The target is a TfoX N-terminal domain-containing protein from Euryarchaeota, possibly a single domain of a larger protein. Its site is a patch of strands and loops, with aromatic and aliphatic side chains alongside several lysines and arginines. The binder is a 113-residue nanobody, numbered sequentially along its chain. All structures and effects on binding described here are computed predictions, and none has been tested experimentally.

Target sequence: MPFYTETESQQVREKFEEIVLPWPEVTKKKMFGSPTYSARGTIFAMLVNGGIILSQLDEAQKAALLSGTDAEYFVAHGRVIKKWVLIRIQDTGEVERFIPFIEASYHRAMK

Starting nanobody: QVQLQESGGGLVQAGGSLRLSCAASGNISSIYFMGWYRQAPGKEREFVAAIAVNGWTNYADSVKGRFTISRDNAKNTVYLQMNSLKPEDTAVYYCASEDGRYWGQGTQVTVSS

In the starting model, the nanobody's F33, Y37, F47, A50 and A96 gathered around target F32. CDR2 lay against target F3 and F74, while CDR1 and CDR3 reached target W84 and M31, respectively.

## Design 1: F33W

F33W, in CDR1, scored below the starting design. The original phenylalanine had packed against target F3, F32, M46 and W84, whereas the tryptophan variant could not be placed on the target with confidence. The larger indole may have been too bulky for this hydrophobic hollow, and F33 was kept.

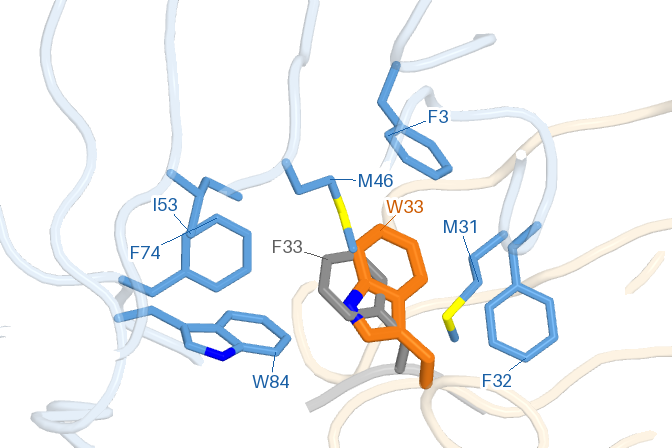
F33W near target F3, F32, M46 and W84, with the old side chain in gray, the new one in orange and target residues in blue. Each close-up shows one of several predicted models, with close polar atoms joined by dashes; some don't hold up in repeat predictions, and the text doesn't count them.

## Design 2: A50Y/W56K

The CDR2 pair A50Y/W56K also scored below the start. A50 had touched target F32, and W56 had covered target M1, F3, V48 and F74. The variant had no reliable binding pose. Tyrosine could have crowded the former contact and lysine could have weakened the latter, but their effects were not separated.

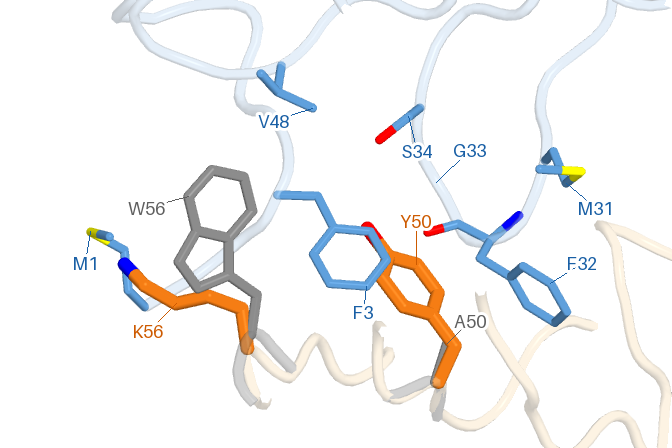
A50Y/W56K laid onto the earlier pose, near target M1, F3, F32 and V48.

## Design 3: I51Y/S97A

With I51Y in CDR2 and S97A in CDR3, the design scored about level with the start. I51 had only grazed target F3, and tyrosine made no lasting contact. Serine and alanine at 97 both just brushed target F32. Elsewhere, V53 lost its packing on target I81, and N73 its hydrogen bond to target H77. Both changed positions seemed peripheral, and neither change was kept.

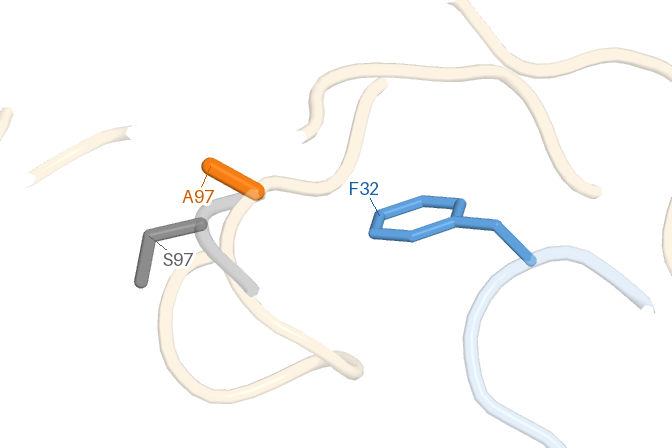
S97A beside target F32.

## Design 4: F33L/G100E

F33L/G100E scored above the start and became the best design so far. Leucine retained target F32 and W84 but no longer reached F3 or M46. In CDR3, where glycine had made no steady contact, E100 formed a salt bridge with target K29 and packed against target M31. The nanobody's S29 also gained a backbone hydrogen bond to target R79, while V53 lost target I81. The new charge pair may have outweighed the reduced packing, although the two changes were not tested separately here.

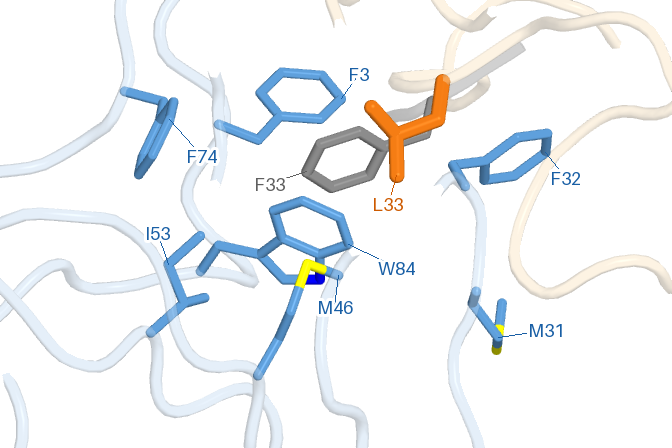
F33L among target F3, F32, M46 and W84.

## Design 5: D99L

D99L, in CDR3, scored about the same as design 4. Aspartate had rested on target M31 and I43. Leucine kept both and added target F32, and the nanobody's N58 gained a hydrogen bond to target S34. A nonpolar side chain looked suited to these neighbors, but the extra contacts brought no predicted advantage, so the change was dropped.

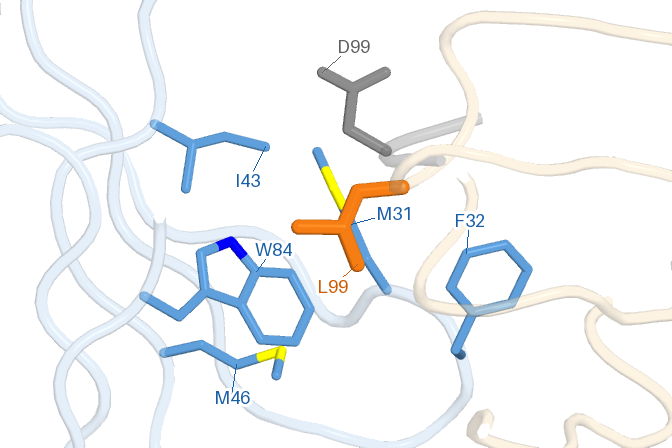
D99L near target M31, F32 and I43.

## Design 6: Y32I/D99K

Combining Y32I in CDR1 with D99K gave a design that scored above design 4, and both changes were carried forward. Tyrosine had packed on target I81 and W84, and isoleucine extended this to target F74. K99 gave up the aspartate's contacts with target M31 and I43, while neighboring E98 gained packing on target W84. The compact, branched isoleucine may have fitted the hydrophobic surface better, but this comparison could not assign the gain to either change.

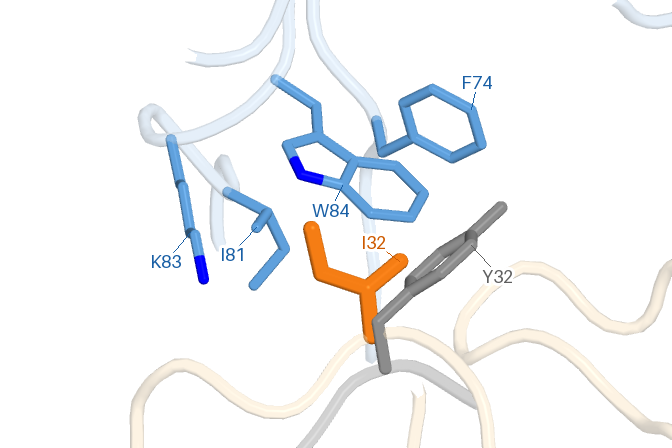
Y32I beside target F74, I81, K83 and W84.

## Design 7: N58F/S97M

N58F/S97M scored far below the best design so far. In CDR2, N58 had packed on target F3 and hydrogen-bonded to the backbone of target F3 and F32, while S97 had only skimmed target F32. No dependable pose emerged for the variant. Phenylalanine cannot make the amide's hydrogen bonds, which offers one explanation, though the longer methionine may also have interfered.

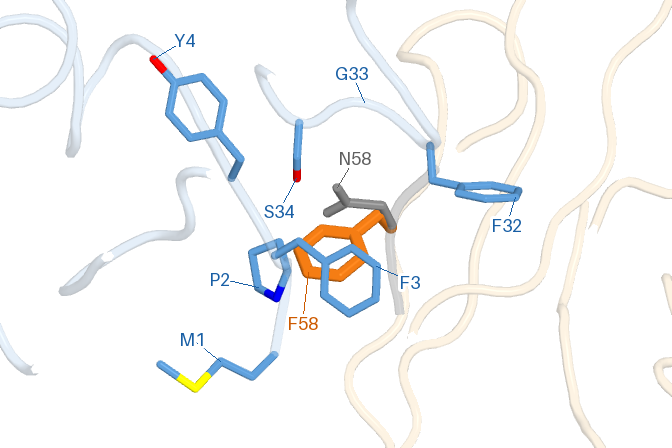
N58F laid onto the earlier pose, near target F3, F32, G33 and S34.

## Design 8: G35S

The single change G35S, at the end of CDR1, scored far below design 6. Glycine had been only in glancing contact with target F32, yet with serine the complex could not be modeled confidently. The absence of a side chain here probably left room for the target's ring, so a faint contact did not mean the position was free to change.

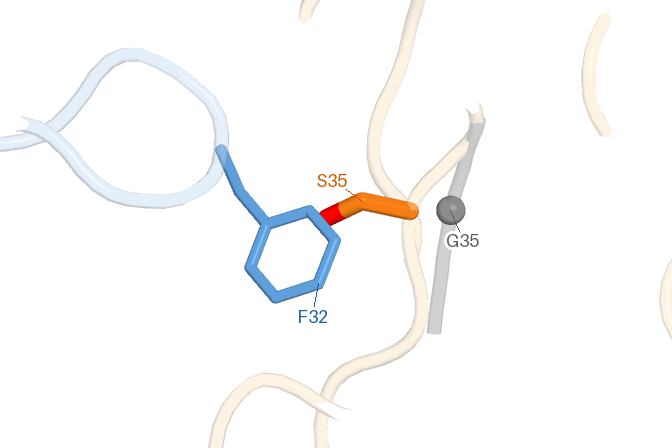
G35S laid onto the earlier pose, beside target F32.

## Design 9: L33F

L33F restored the original residue and scored far above design 6, making it the best design so far. By this stage, leucine was touching target F3, F32, M46 and W84. Phenylalanine held all of these and also reached target I53, while the nanobody's W56 gained packing on target F74. The flat ring appeared to fill the hollow more completely. This suggested that design 4 had improved despite its leucine.

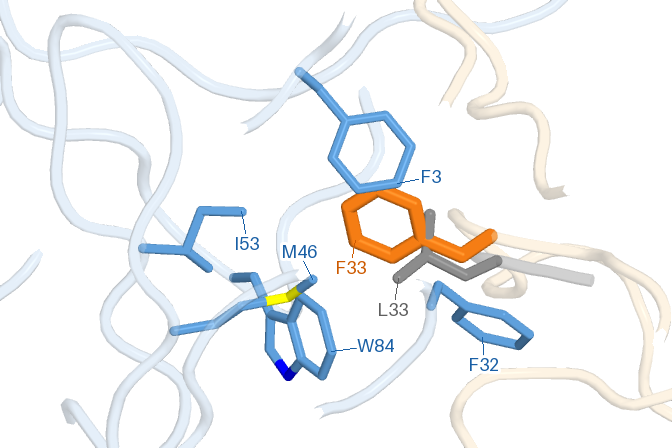
L33F among target F3, F32, M46, I53 and W84.

## Design 10: F33M

Changing the same position again, F33M scored far below design 9. Methionine preserved the contacts with target F3, F32, M46 and W84 but fell short of I53. The nanobody's I32 also lost target F74, and E98 lost a salt bridge with target K83. Taken with the leucine and tryptophan results, this suggested that the hollow favored the size and rigid shape of a phenyl ring over hydrophobicity alone.

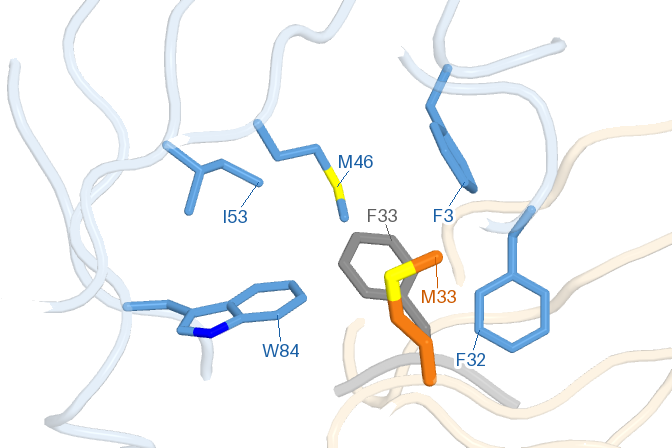
F33M among target F3, F32, M46, I53 and W84.

## Design 11: S30T/A50S

S30T in CDR1 together with A50S in CDR2 scored far below the best design so far. S30 had made a backbone hydrogen bond to target K83, and A50 had packed against target F3 and F32. Although both changes were small, the variant's pose was uncertain. A hydroxyl at 50 may have been poorly accommodated beside the aromatic rings, or threonine's branch may have disturbed CDR1.

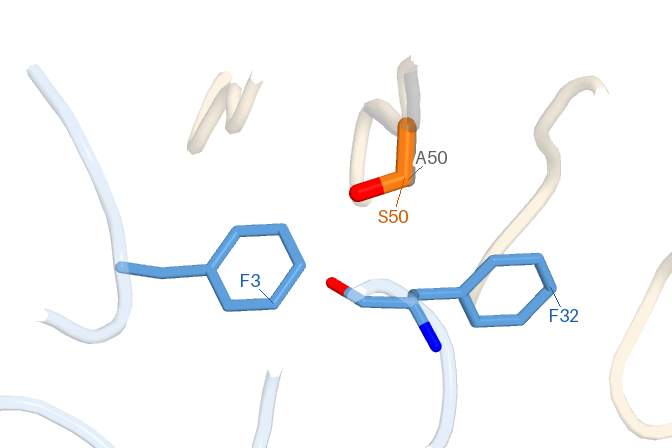
A50S laid onto the earlier pose, near target F3 and F32.

## Design 12: R101D

R101D, in CDR3, scored above design 9 and was carried forward. Neither arginine nor aspartate touched the target steadily, although the nanobody's S29 regained its backbone hydrogen bond to target R79. The direct contacts did not explain the gain. Reversing the charge may have suited the basic residues around the site or altered how CDR3 settled.

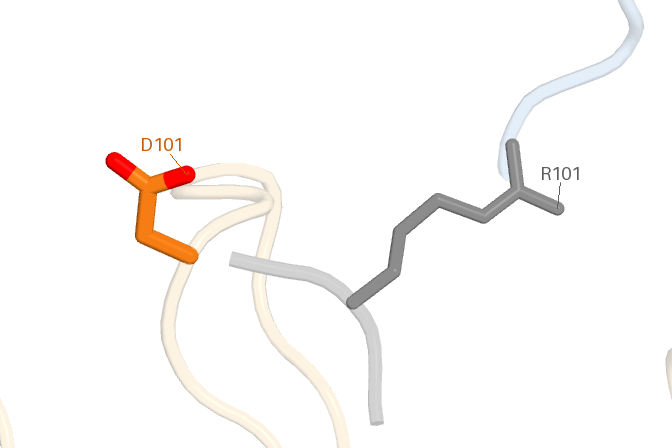
R101D with the old binder laid onto the new pose, where no target residue is close enough to be drawn.

## Design 13: S30R

On that background, S30R scored far below design 12. Serine had packed against target K83 and made a backbone hydrogen bond to it, whereas arginine held no stable contact. Both I32 and E98 of the nanobody lost their contacts with K83 as well, and F33 lost target I53. A long, positive side chain near target K83 and R79 plausibly pushed this edge of the interface apart.

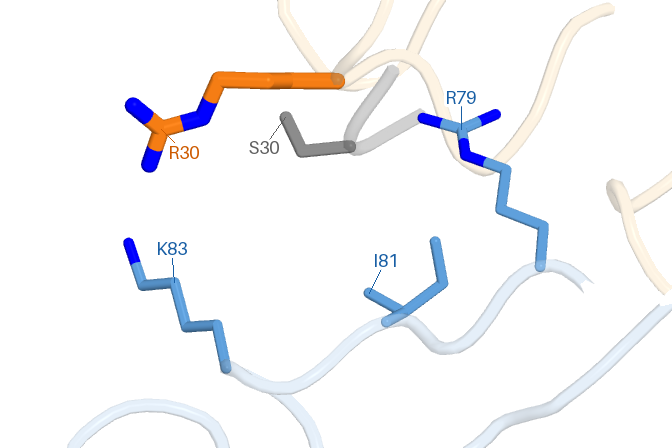
S30R near target R79, I81 and K83.

## Design 14: N58P

N58P scored far below the best design so far. Asparagine had packed on target F3 and hydrogen-bonded to the backbone of target F32, and the proline variant yielded no trustworthy pose. Like phenylalanine in design 7, proline lacks the side-chain amide, which supported a role for that hydrogen bond. It could also have distorted the nanobody's backbone.

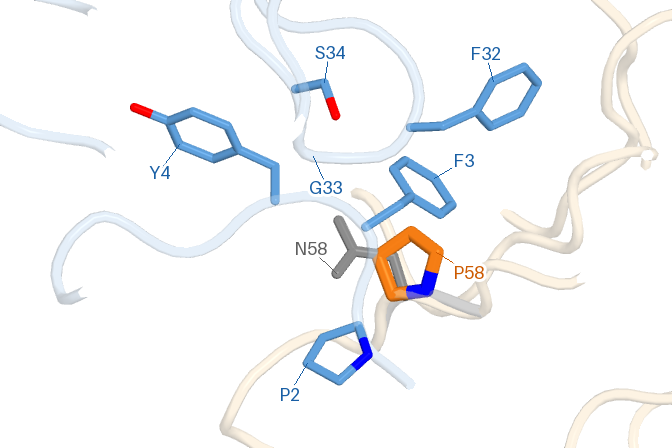
N58P laid onto the earlier pose, near target F3, F32, G33 and S34.

## Design 15: I32Y

The reversion I32Y scored far below design 12. Isoleucine had contacted target F74, I81, K83 and W84, while tyrosine kept only I81 and W84. The nanobody's F33 gained target F74 and A52 gained target F3, but F33 lost target I53, and the S30 hydrogen bond and E98 salt bridge to target K83 disappeared. This isolated a benefit of isoleucine, which may have let CDR1 sit closer to the target.

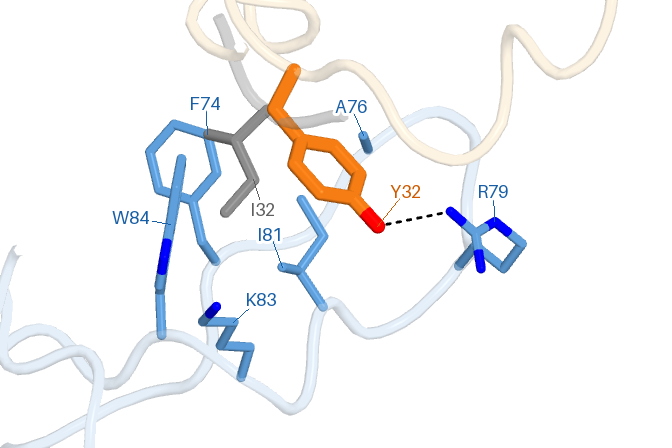
I32Y beside target F74, I81, K83 and W84.

## Design 16: I32F

I32F likewise scored far below design 12. Phenylalanine kept isoleucine's contacts with target F74, I81 and W84 but lost K83. The backbone hydrogen bonds from S29 to target R79 and from S30 to target K83 were lost, as was F33's contact with target I53. Since both aromatic residues fared poorly, ring bulk seemed a likelier cause than tyrosine's hydroxyl.

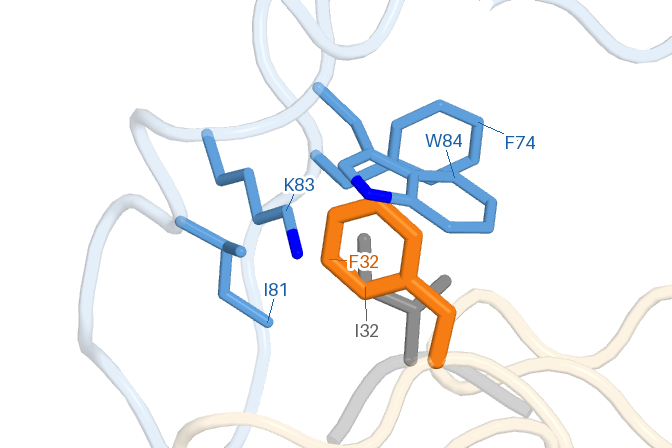
I32F beside target F74, I81, K83 and W84.

## The final design and the target's preferences

Design 12 was the best overall. It carried Y32I/D99K/G100E/R101D, scored far above the start and had a confidently predicted interface.

Final nanobody: QVQLQESGGGLVQAGGSLRLSCAASGNISSIIFMGWYRQAPGKEREFVAAIAVNGWTNYADSVKGRFTISRDNAKNTVYLQMNSLKPEDTAVYYCASEKEDYWGQGTQVTVSS

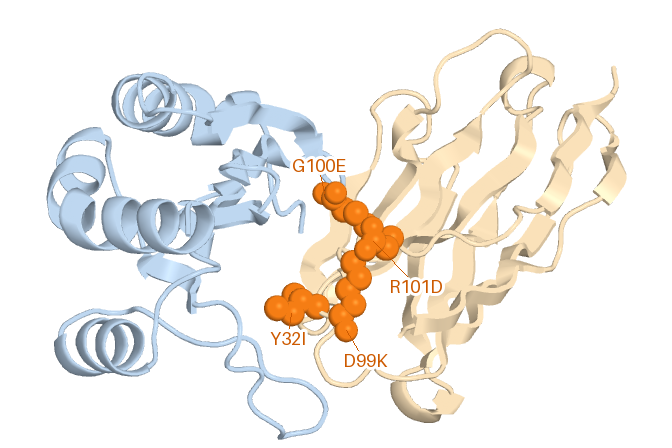
The whole final complex, with the target in pale blue, the nanobody in pale orange and side chains that differ from the start as orange spheres.

The predictions favored a closely fitted hydrophobic center. Phenylalanine at nanobody position 33 filled the hollow lined by target F3, F32, M46, I53 and W84, and isoleucine at 32 lay against target F74, I81, K83 and W84. Target F32 was enclosed by the nanobody's Y37, F47 and A96, with small G35 and A50 apparently leaving it room. W56 covered target F3, V48, F74 and L86.

Around that center, the models favored asparagine at 58 for bonding to the target backbone, serine at 30 beside target K83, and glutamate at 98 paired with the same lysine. Acidic residues at 100 and 101 accompanied gains, though neither was a steady contact in the final model. The predictions argued against tryptophan, leucine or methionine at 33, tyrosine or phenylalanine at 32, serine at 35, arginine at 30 and proline at 58. Enlarging A50 or replacing W56 also looked unfavorable, but those changes were only tested in pairs.